Designing an antibody Fv against a Bifidobacterium serine-pyruvate aminotransferase

Our target is a serine-pyruvate aminotransferase from Bifidobacterium, possibly just one domain of it. The site spans helices, strands and loops, mixing charged side chains with nonpolar patches.

Here is the target: MAVIRETDIIAGMDAYDTWCDAARKLIGTEPPTRIAPTLPRPTMALAVRYSLHMLETKAPGPGVEVRVAPWGAVKILDGPASDPHNLTPPDVIELDPDVWLRVASGVTTWSEEREAGHISAVGERDDLSAILPLG

And here is the starting Fv: VH: EVKLLESGPGLVQPSQTLSLTCTVSGFSLTKYVVSWVRQPPGKGLEWIAAIDQGGKKYYNSALKSRLSINRDTSKSQVFLKMNSLQTEDTAIYFCTREGYIGAFDYWGPGTMVTVSS VL: DIQMTQSPPSLSASLGDKVTITCQASQDVYIDLAWYQQKPGKAPRQLIRYIDELDLGTPSRFSGSGSGRDFSFSISNVASEDIASYYCLQSFYNYTFGAGTKLEIK

Predicted structure:
Amino acid sequence: MAVIRETDIIAGMDAYDTWCDAARKLIGTEPPTRIAPTLPRPTMALAVRYSLHMLETKAPGPGVEVRVAPWGAVKILDGPASDPHNLTPPDVIELDPDVWLRVASGVTTWSEEREAGHISAVGERDDLSAILPLG
Amino acid sequence: EVKLLESGPGLVQPSQTLSLTCTVSGFSLTKYVVSWVRQPPGKGLEWIAAIDQGGKKYYNSALKSRLSINRDTSKSQVFLKMNSLQTEDTAIYFCTREGYIGAFDYWGPGTMVTVSS
Amino acid sequence: DIQMTQSPPSLSASLGDKVTITCQASQDVYIDLAWYQQKPGKAPRQLIRYIDELDLGTPSRFSGSGSGRDFSFSISNVASEDIASYYCLQSFYNYTFGAGTKLEIK
Repeated sequence: MAVIRETDIIAGMDAYDTWCDAARKLIGTEPPTRIAPTLPRPTMALAVRYSLHMLETKAPGPGVEVRVAPWGAVKILDGPASDPHNLTPPDVIELDPDVWLRVASGVTTWSEEREAGHISAVGERDDLSAILPLG
Repeated sequence: EVKLLESGPGLVQPSQTLSLTCTVSGFSLTKYVVSWVRQPPGKGLEWIAAIDQGGKKYYNSALKSRLSINRDTSKSQVFLKMNSLQTEDTAIYFCTREGYIGAFDYWGPGTMVTVSS
Repeated sequence: DIQMTQSPPSLSASLGDKVTITCQASQDVYIDLAWYQQKPGKAPRQLIRYIDELDLGTPSRFSGSGSGRDFSFSISNVASEDIASYYCLQSFYNYTFGAGTKLEIK
């Protein structure tokens, strides 16, 4: 299932740009891993969904689920999907919305957020630094 | 196993302050949004307040002046306070978790609060 | 504030009927529309998320549809265990439930 409808992609891109502009105005005023611009919920939802769409497009595959609660999740990278019959847990990465948006936009790096304790990952494929930032 | 459990005073008098606690297990409050939802007897569901992973707070605009939501992440507890209680505040109060793909996926059993003089 | 207008407030159906409940939002709520079932004395249970996606364990006789502001929920082949109240929820502009629909079997 698509994380963002095709008819919402332009609105998603605009919301993502809005988040990026707001976040970049905060650079130098607080630690980078704490940047979290105050924006309306609809803007956050669309920004997260659009950027997850960018991730899914860049690195398609069923191997790793990236979750950004409450706005969505995508599967990315090669590999087997999780198999509940064998009780094999999926490779899962969980990020807060602003954490995800920071690494997607390049406001922070993956390693900065991991060192800050902001990334929850289960599985071997727990490092997305090679495919970030997205733009 | 994800669980949420509400606790509260049961019976309160008008003008008093309601204090409710939601104790969660099976997930971290730093990873999921928790909401309070109430239901007056025989009536529909009404969302009241939420607290997100980073601690941002959201309130139903009609009730906002009387509400405070807080949490203690180390004790896995979410707290709701409601000032200036009225008889219309009589309801079952549920806490619920918002899943990573939206909407409320796990609910507590609810706790009944009766506001009566 | 978003208004959610749910219709009808109550339904009476025979076993095996198809029933349909509607919700109308006062503004576009994108995909953030869910449907809940609540049996008497119980907490609500999510049946459908994202307009039409059945949650795990939701029987296939339940369905959702719609877009933008106008949404429908249907139960085909109504069974006695479907006696409940049903609620829509929008979650794009904070959270607003519809007023609910009580389903009874006659």

Numbering runs sequentially along each chain. At the outset, the heavy chain covers target R67 to A73 and reaches E94 and D96. The light chain faces the target's N-terminus and the stretch from P42 to R49, and both chains meet target R41. Every structure and outcome here comes from computation, and no affinity has been measured.

1. We begin with light-chain D28P + S91D + Y93V + Y95R. D28 grazes target R5, Y93 rests on target P42, and both Y95 and the S91 backbone hydrogen-bond to target R41. The mutant scores far below the starting design, with no reliable pose. Putting an arginine beside R41 may cause repulsion, though any of the swaps could contribute.

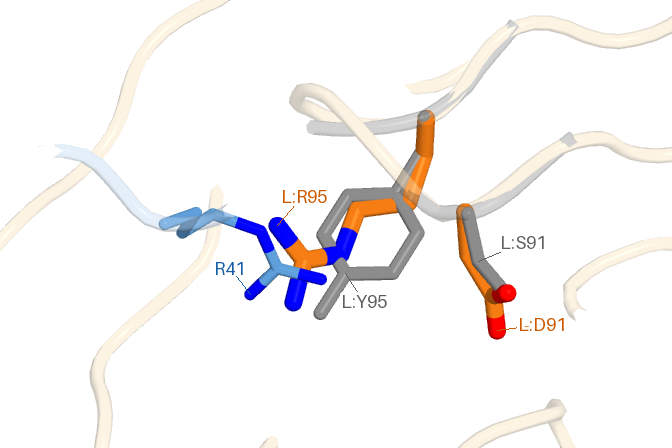
Light-chain S91D + Y95R are laid onto the earlier pose near target R41, with old side chains gray, new ones orange and target residues blue. These views use one predicted model apiece and draw its polar contacts as dashes; the text counts only contacts that most of the models share.

2. Next comes heavy-chain D52Y + light-chain I31M. D52 has no lasting contact, while I31 lies against target R5 and R49. The modelled interface improves, and this becomes the running best. Y52 hydrogen-bonds to target R41 and packs against R41, P70 and W71. M31 keeps only R5, and the light-chain F92 backbone gains a bond to R41. The tyrosine is the likelier contributor, offering a ring and a hydroxyl where aspartate made no steady contact, but the swaps are not tested separately.

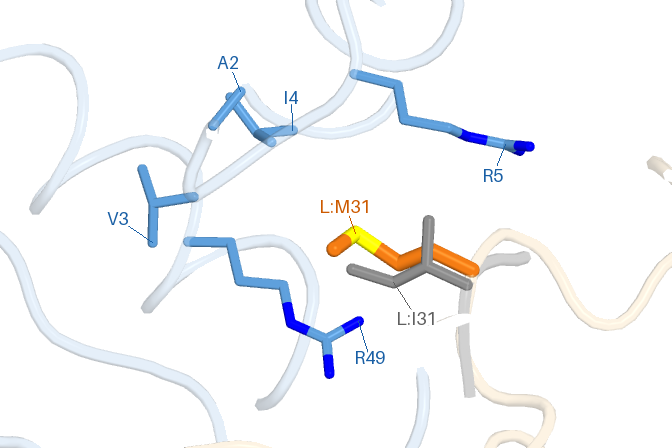
Light-chain I31M is shown with target V3, R5 and R49.

3. Now take light-chain E53S + F92L + Y93K + Y95G. E53 touches target M1, F92 covers P42 and L46, Y93 meets P42, and Y95 holds R41. This mutant comes out behind in the prediction. S53 only brushes M1, L92 retains just P42, and K93 and G95 lose their contacts. Stripping so much aromatic surface from CDR-L3 plausibly leaves R41 and P42 poorly covered.

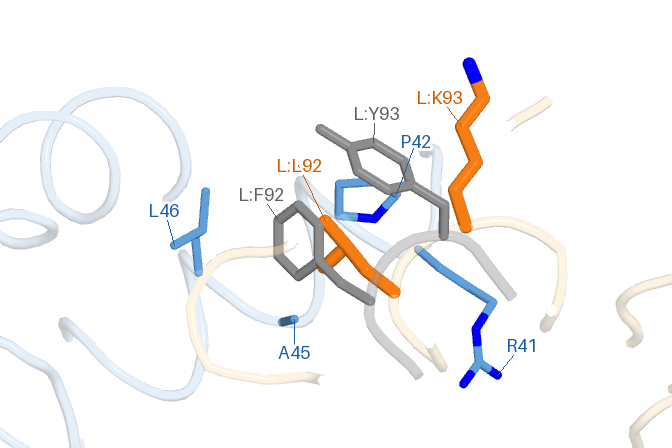
Light-chain F92L + Y93K are shown with target R41, P42 and L46.

4. This mutant combines heavy-chain E98I + G99R with light-chain Y50F + Y93W. E98 forms a salt bridge with target R41 and touches P70, G99 skims A69 and P70, Y50 meets M1, and Y93 meets P42. It scores far below the running best. The new light-chain rings keep those partners, but I98 and R99 find none. The pose shifts, and heavy-chain K31, Y32 and V33 lose contacts. Removing an acid and adding a base near R41 is a likely cause.

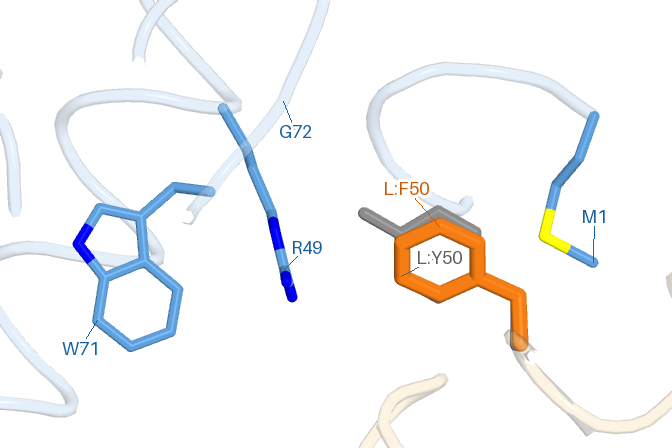
Light-chain Y50F is shown with target M1, R49 and W71.

5. Consider heavy-chain Y52K + G102P with light-chain Y30F + Y93I. Y52 engages target R41, P70 and W71, and G102 lies lightly against P70. Y30 packs against target D8 and L46, and Y93 against P42. The modelled interface deteriorates sharply, leaving no trustworthy pose. Lysine may suit R41 poorly, and proline may distort CDR-H3, but we cannot apportion blame.

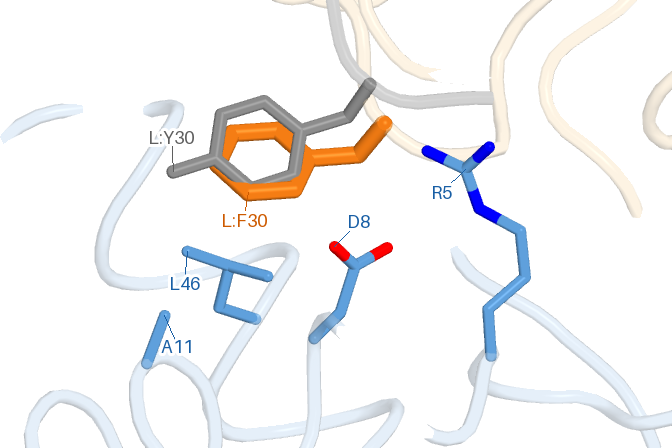
Light-chain Y30F is shown with target R5, D8 and L46.

6. Here is a single swap, heavy-chain G54N, where the glycine just reaches target D96. The prediction is essentially unchanged, so the running best stays. N54 finds no steady partner. Light-chain M31 picks up target V3, while heavy-chain K31 and Q53 lose S120 and D96. The position seems to have room for asparagine without rewarding it.

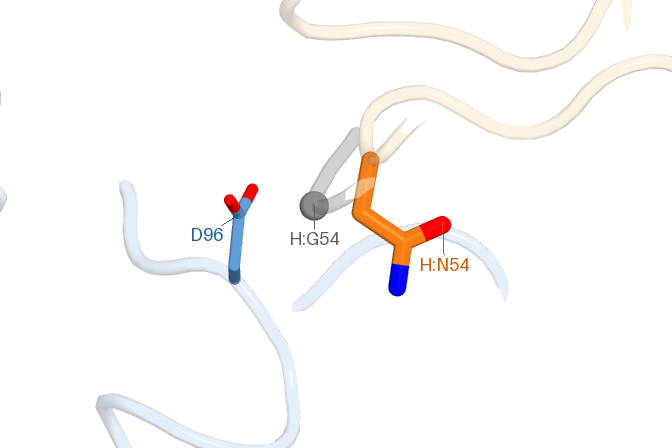
Heavy-chain G54N is shown with target D96.

7. We turn to heavy-chain V33S + light-chain Y30W. V33 sits against target P70, and Y30 against D8 and L46. The pair is predicted to weaken binding. S33 loses P70, while W30 packs against target D8 and A11 and makes a backbone hydrogen bond to R5. Heavy-chain G102 gains a backbone bond to P70, but Y100 loses its bond to R67. Losing valine's nonpolar contact may matter, as may the bulkier tryptophan.

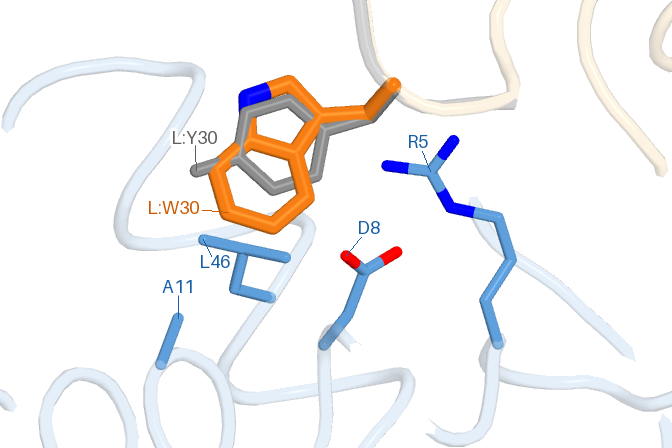
Light-chain Y30W is shown with target R5, D8, A11 and L46.

8. Next is heavy-chain G54R with light-chain M31F + I51Y + Y93L. G54 is at the edge of target D96, M31 rests on R5, I51 grazes R5, and Y93 touches P42. The mutant comes out far behind in the prediction and has no dependable pose. The added rings might crowd the target's N-terminus, though there are no contacts to confirm that.

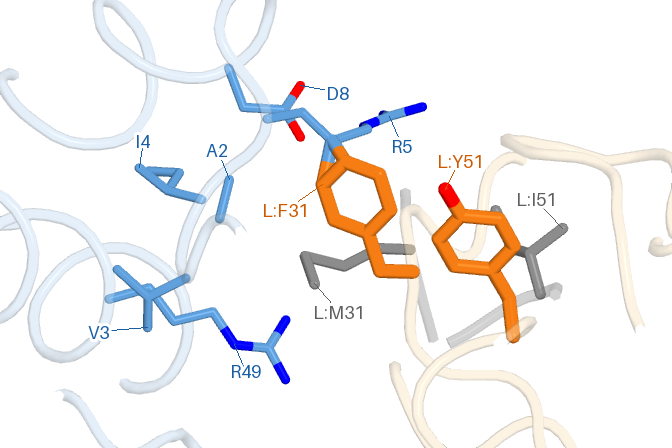
Light-chain M31F + I51Y are shown with target V3, R5, D8 and R49.

9. What about light-chain F92G alone? The ring lies on target P42 and L46, and the backbone bonds to R41. This mutant scores below the running best. G92 keeps the backbone bond but loses the packing. Heavy-chain E98 also loses its salt bridge to R41, although heavy-chain K31 gains one to target E94. Glycine may loosen the arrangement around R41, so the cost need not come from the missing ring alone.

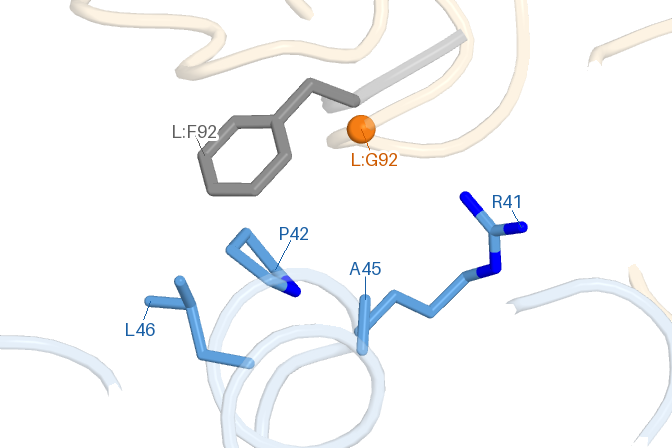
Light-chain F92G is shown with target R41, P42 and L46.

10. Now we have heavy-chain V33R + Y100F with light-chain F92R + Y95W. V33 touches target P70. Y100 hydrogen-bonds to E65 and R67, lies across A69 and A73, and pairs its backbone with G72. F92 and Y95 both bond to R41, with F92 also covering P42 and L46. The modelled interface deteriorates greatly, and no credible pose emerges. Plausibly, the new arginines fit badly near R41 and P70, and the lost tyrosine hydroxyls add to the cost.

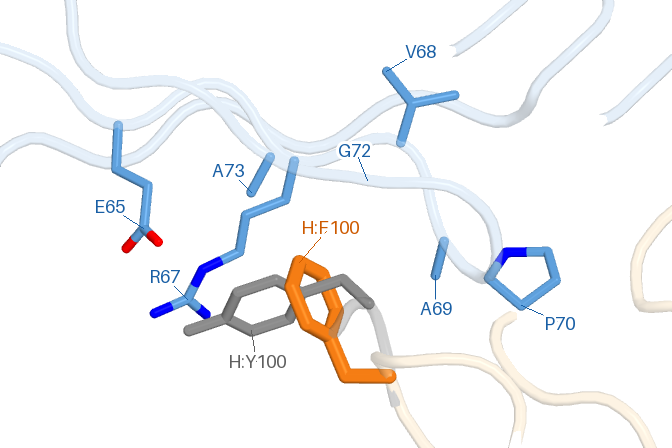
Heavy-chain Y100F is shown with target E65, R67, A69, G72 and A73.

11. This mutant carries heavy-chain G54N + Y58T and light-chain Y50H + F92S. G54 skims target D96, Y58 leans on R41, Y50 meets M1, and F92 engages R41, P42 and L46. It comes out ahead in the prediction, and we carry all these swaps forward. N54 and T58 have no steady contacts, H50 brushes R49, and S92 brushes R41 and P42.

The gains lie in heavy-chain CDR-H3. Y100 and G102 make backbone bonds to target W71 and P70, and I101 packs against G72. Meanwhile, heavy-chain Y100 loses its bond to R67, Y52 leaves P70, and K31 leaves S120. Smaller side chains elsewhere may let the loop settle closer. G54N alone was neutral and F92G was unfavorable, so no single swap earns the credit.

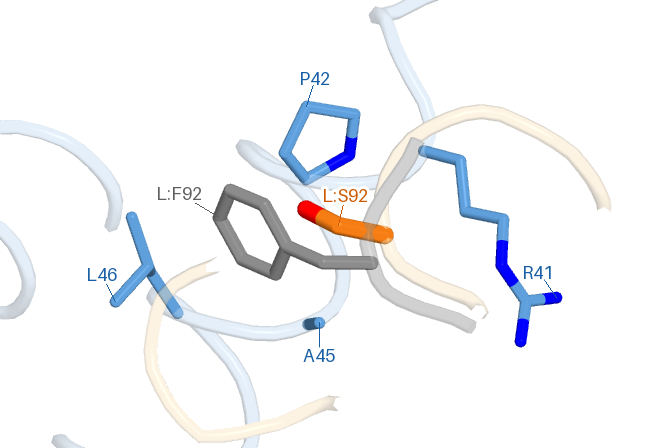
Light-chain F92S is shown with target R41, P42 and L46.

12. Next comes heavy-chain G102E + light-chain Y93P. G102 pairs its backbone with target P70, and Y93 rests on P42. Binding is predicted to weaken. P93 still touches P42, but E102 loses P70. Heavy-chain Y100 and I101 also lose their W71 bond and G72 packing, and light-chain Y30 leaves D8. This suggests that a side chain at 102 obstructs the loop's close approach, although the proline could contribute.

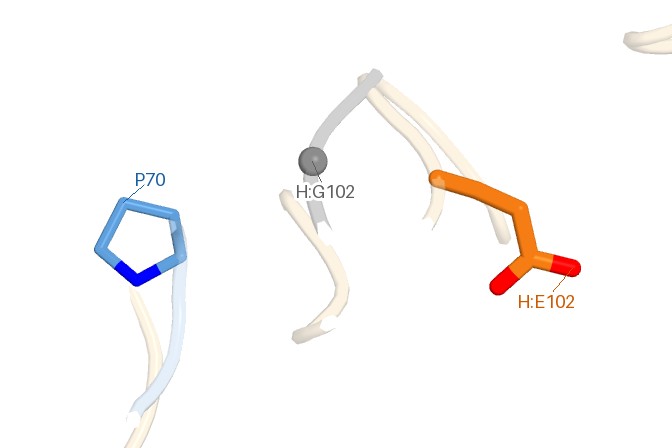
Heavy-chain G102E is shown with target P70.

13. Light-chain N94E replaces a residue that only grazes target R41. The mutant scores level with the running best and is not kept. E94 of the light chain makes no steady contact, while heavy-chain K31 gains packing against target E94. An acid near an arginine apparently adds little unless it is placed to pair with it.

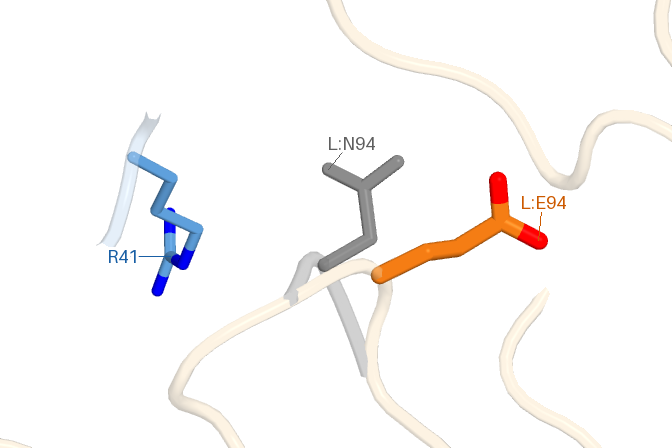
Light-chain N94E is shown with target R41.

14. Heavy-chain I101V shortens a side chain that lies against target G72. The prediction hardly moves, and we stay with isoleucine. Valine keeps the same contact, suggesting that the extra carbon is dispensable.

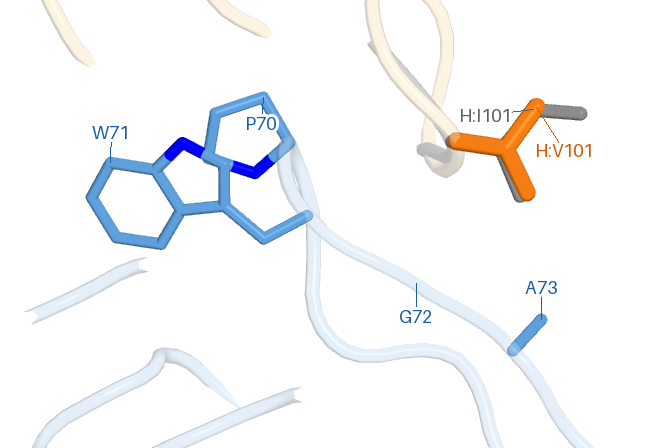
Heavy-chain I101V is shown with target P70, W71, G72 and A73.

15. Now take heavy-chain Y52H + G99E + G102K with light-chain L56M. Y52 bonds to target R41 and packs against W71, G99 skims P70, G102 bonds to the P70 backbone, and L56 has no steady partner. This mutant scores far below the running best, without a reliable pose. Histidine may fall short of tyrosine's reach, and charged side chains in place of the glycines may crowd P70.

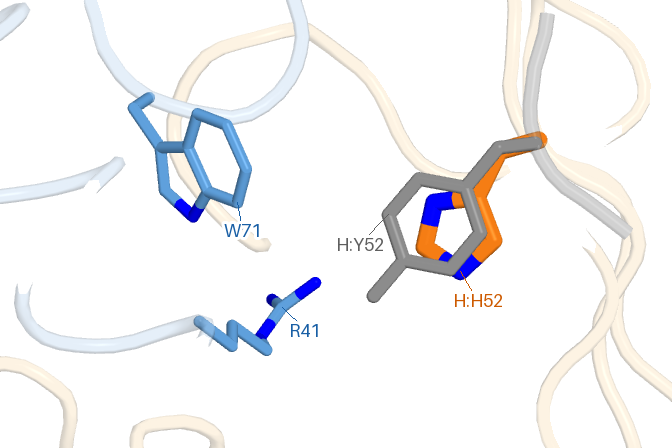
Heavy-chain Y52H is laid onto the earlier pose beside target R41 and W71.

16. Here we combine heavy-chain Y100D + G102F with light-chain Y30R + Y95S. Y100 bonds to target E65 and the W71 and G72 backbone while covering R67, A69 and A73. G102 bonds to P70, Y30 touches D8, P42 and L46, and Y95 holds R41. The modelled interface deteriorates severely, and the pose cannot be trusted. Losing the central tyrosines while adding bulk beside P70 is a plausible explanation.

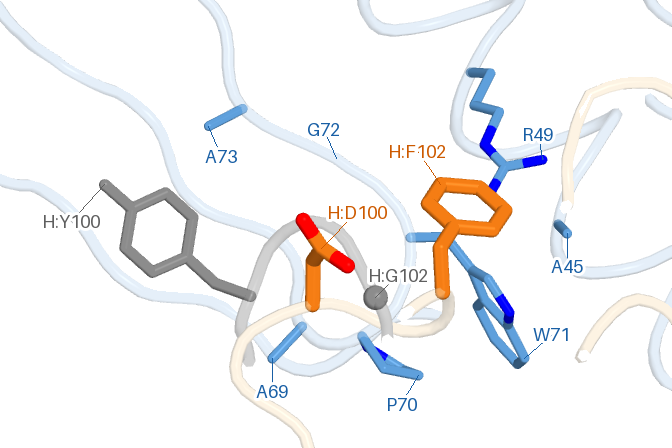
Heavy-chain Y100D + G102F are laid onto the earlier pose near target A69, P70, W71, G72 and A73.

17. Light-chain Y30S replaces the ring lying against target D8, P42 and L46. The swap is predicted to strengthen binding and joins the running best. S30 hydrogen-bonds to target R5 and D8. Across the interface, heavy-chain K31 gains packing against E94 and L95 and a bond to the H118 backbone. Heavy-chain Y100 and I101 give up their W71 bond and G72 packing, and light-chain I51 leaves R5. A small hydroxyl side chain seems to suit this charged corner better than a ring, and may let the whole Fv reseat.

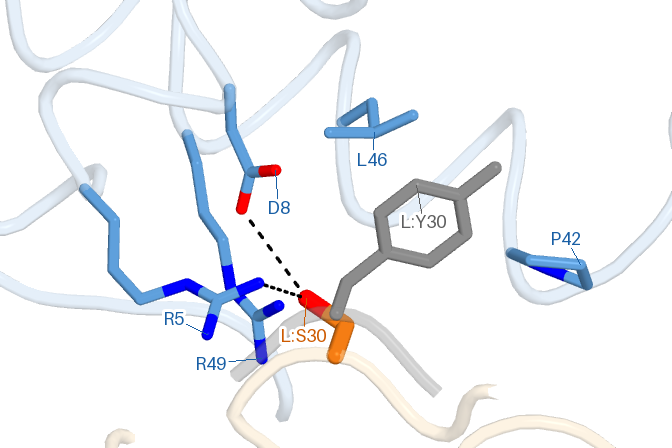
Light-chain Y30S is shown with target R5, D8, P42 and L46.

The best design overall carries heavy-chain D52Y + G54N + Y58T and light-chain Y30S + I31M + Y50H + F92S. It scores far above the start, with a confidently predicted interface. In this model, heavy-chain N54 reaches target D98 with a hydrogen bond, and light-chain M31 touches both R5 and R49.

Its sequence is: VH: EVKLLESGPGLVQPSQTLSLTCTVSGFSLTKYVVSWVRQPPGKGLEWIAAIYQNGKKTYNSALKSRLSINRDTSKSQVFLKMNSLQTEDTAIYFCTREGYIGAFDYWGPGTMVTVSS VL: DIQMTQSPPSLSASLGDKVTITCQASQDVSMDLAWYQQKPGKAPRQLIRHIDELDLGTPSRFSGSGSGRDFSFSISNVASEDIASYYCLQSSYNYTFGAGTKLEIK

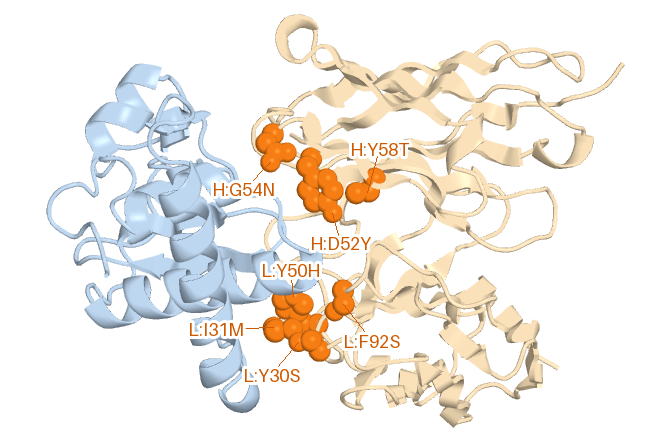
The final complex is shown with the target pale blue, the binder pale orange and the side chains that differ from the start as orange spheres.

So what does this target want? The predictions favor surrounding target R41 with tyrosines at heavy-chain 52 and light-chain 95, an acid at heavy-chain 98, and a backbone bond from light-chain S91. Along target R67 to A73, they favor a close-fitting heavy chain, with tyrosine at 100, glycine at 102, nonpolar valine at 33, and either isoleucine or valine at 101. Heavy-chain K31, Y32, Q53 and N54 supply polar contacts around the acidic patch from target E94 to D98. On the light chain, the favored arrangement has a small hydrogen-bonding residue at 30 for target R5 and D8, D32 paired with R49, and Y93 against P42.

The predictions disfavor new positive charge near target R41, side chains at heavy-chain 102, and loss of the central tyrosines, although those lessons come from combined swaps. Glycine at light-chain 92 is disfavored on its own, yet serine there is compatible with the best design. More packing is not always what the models reward, since small side chains at the edges may help the rest of the interface settle.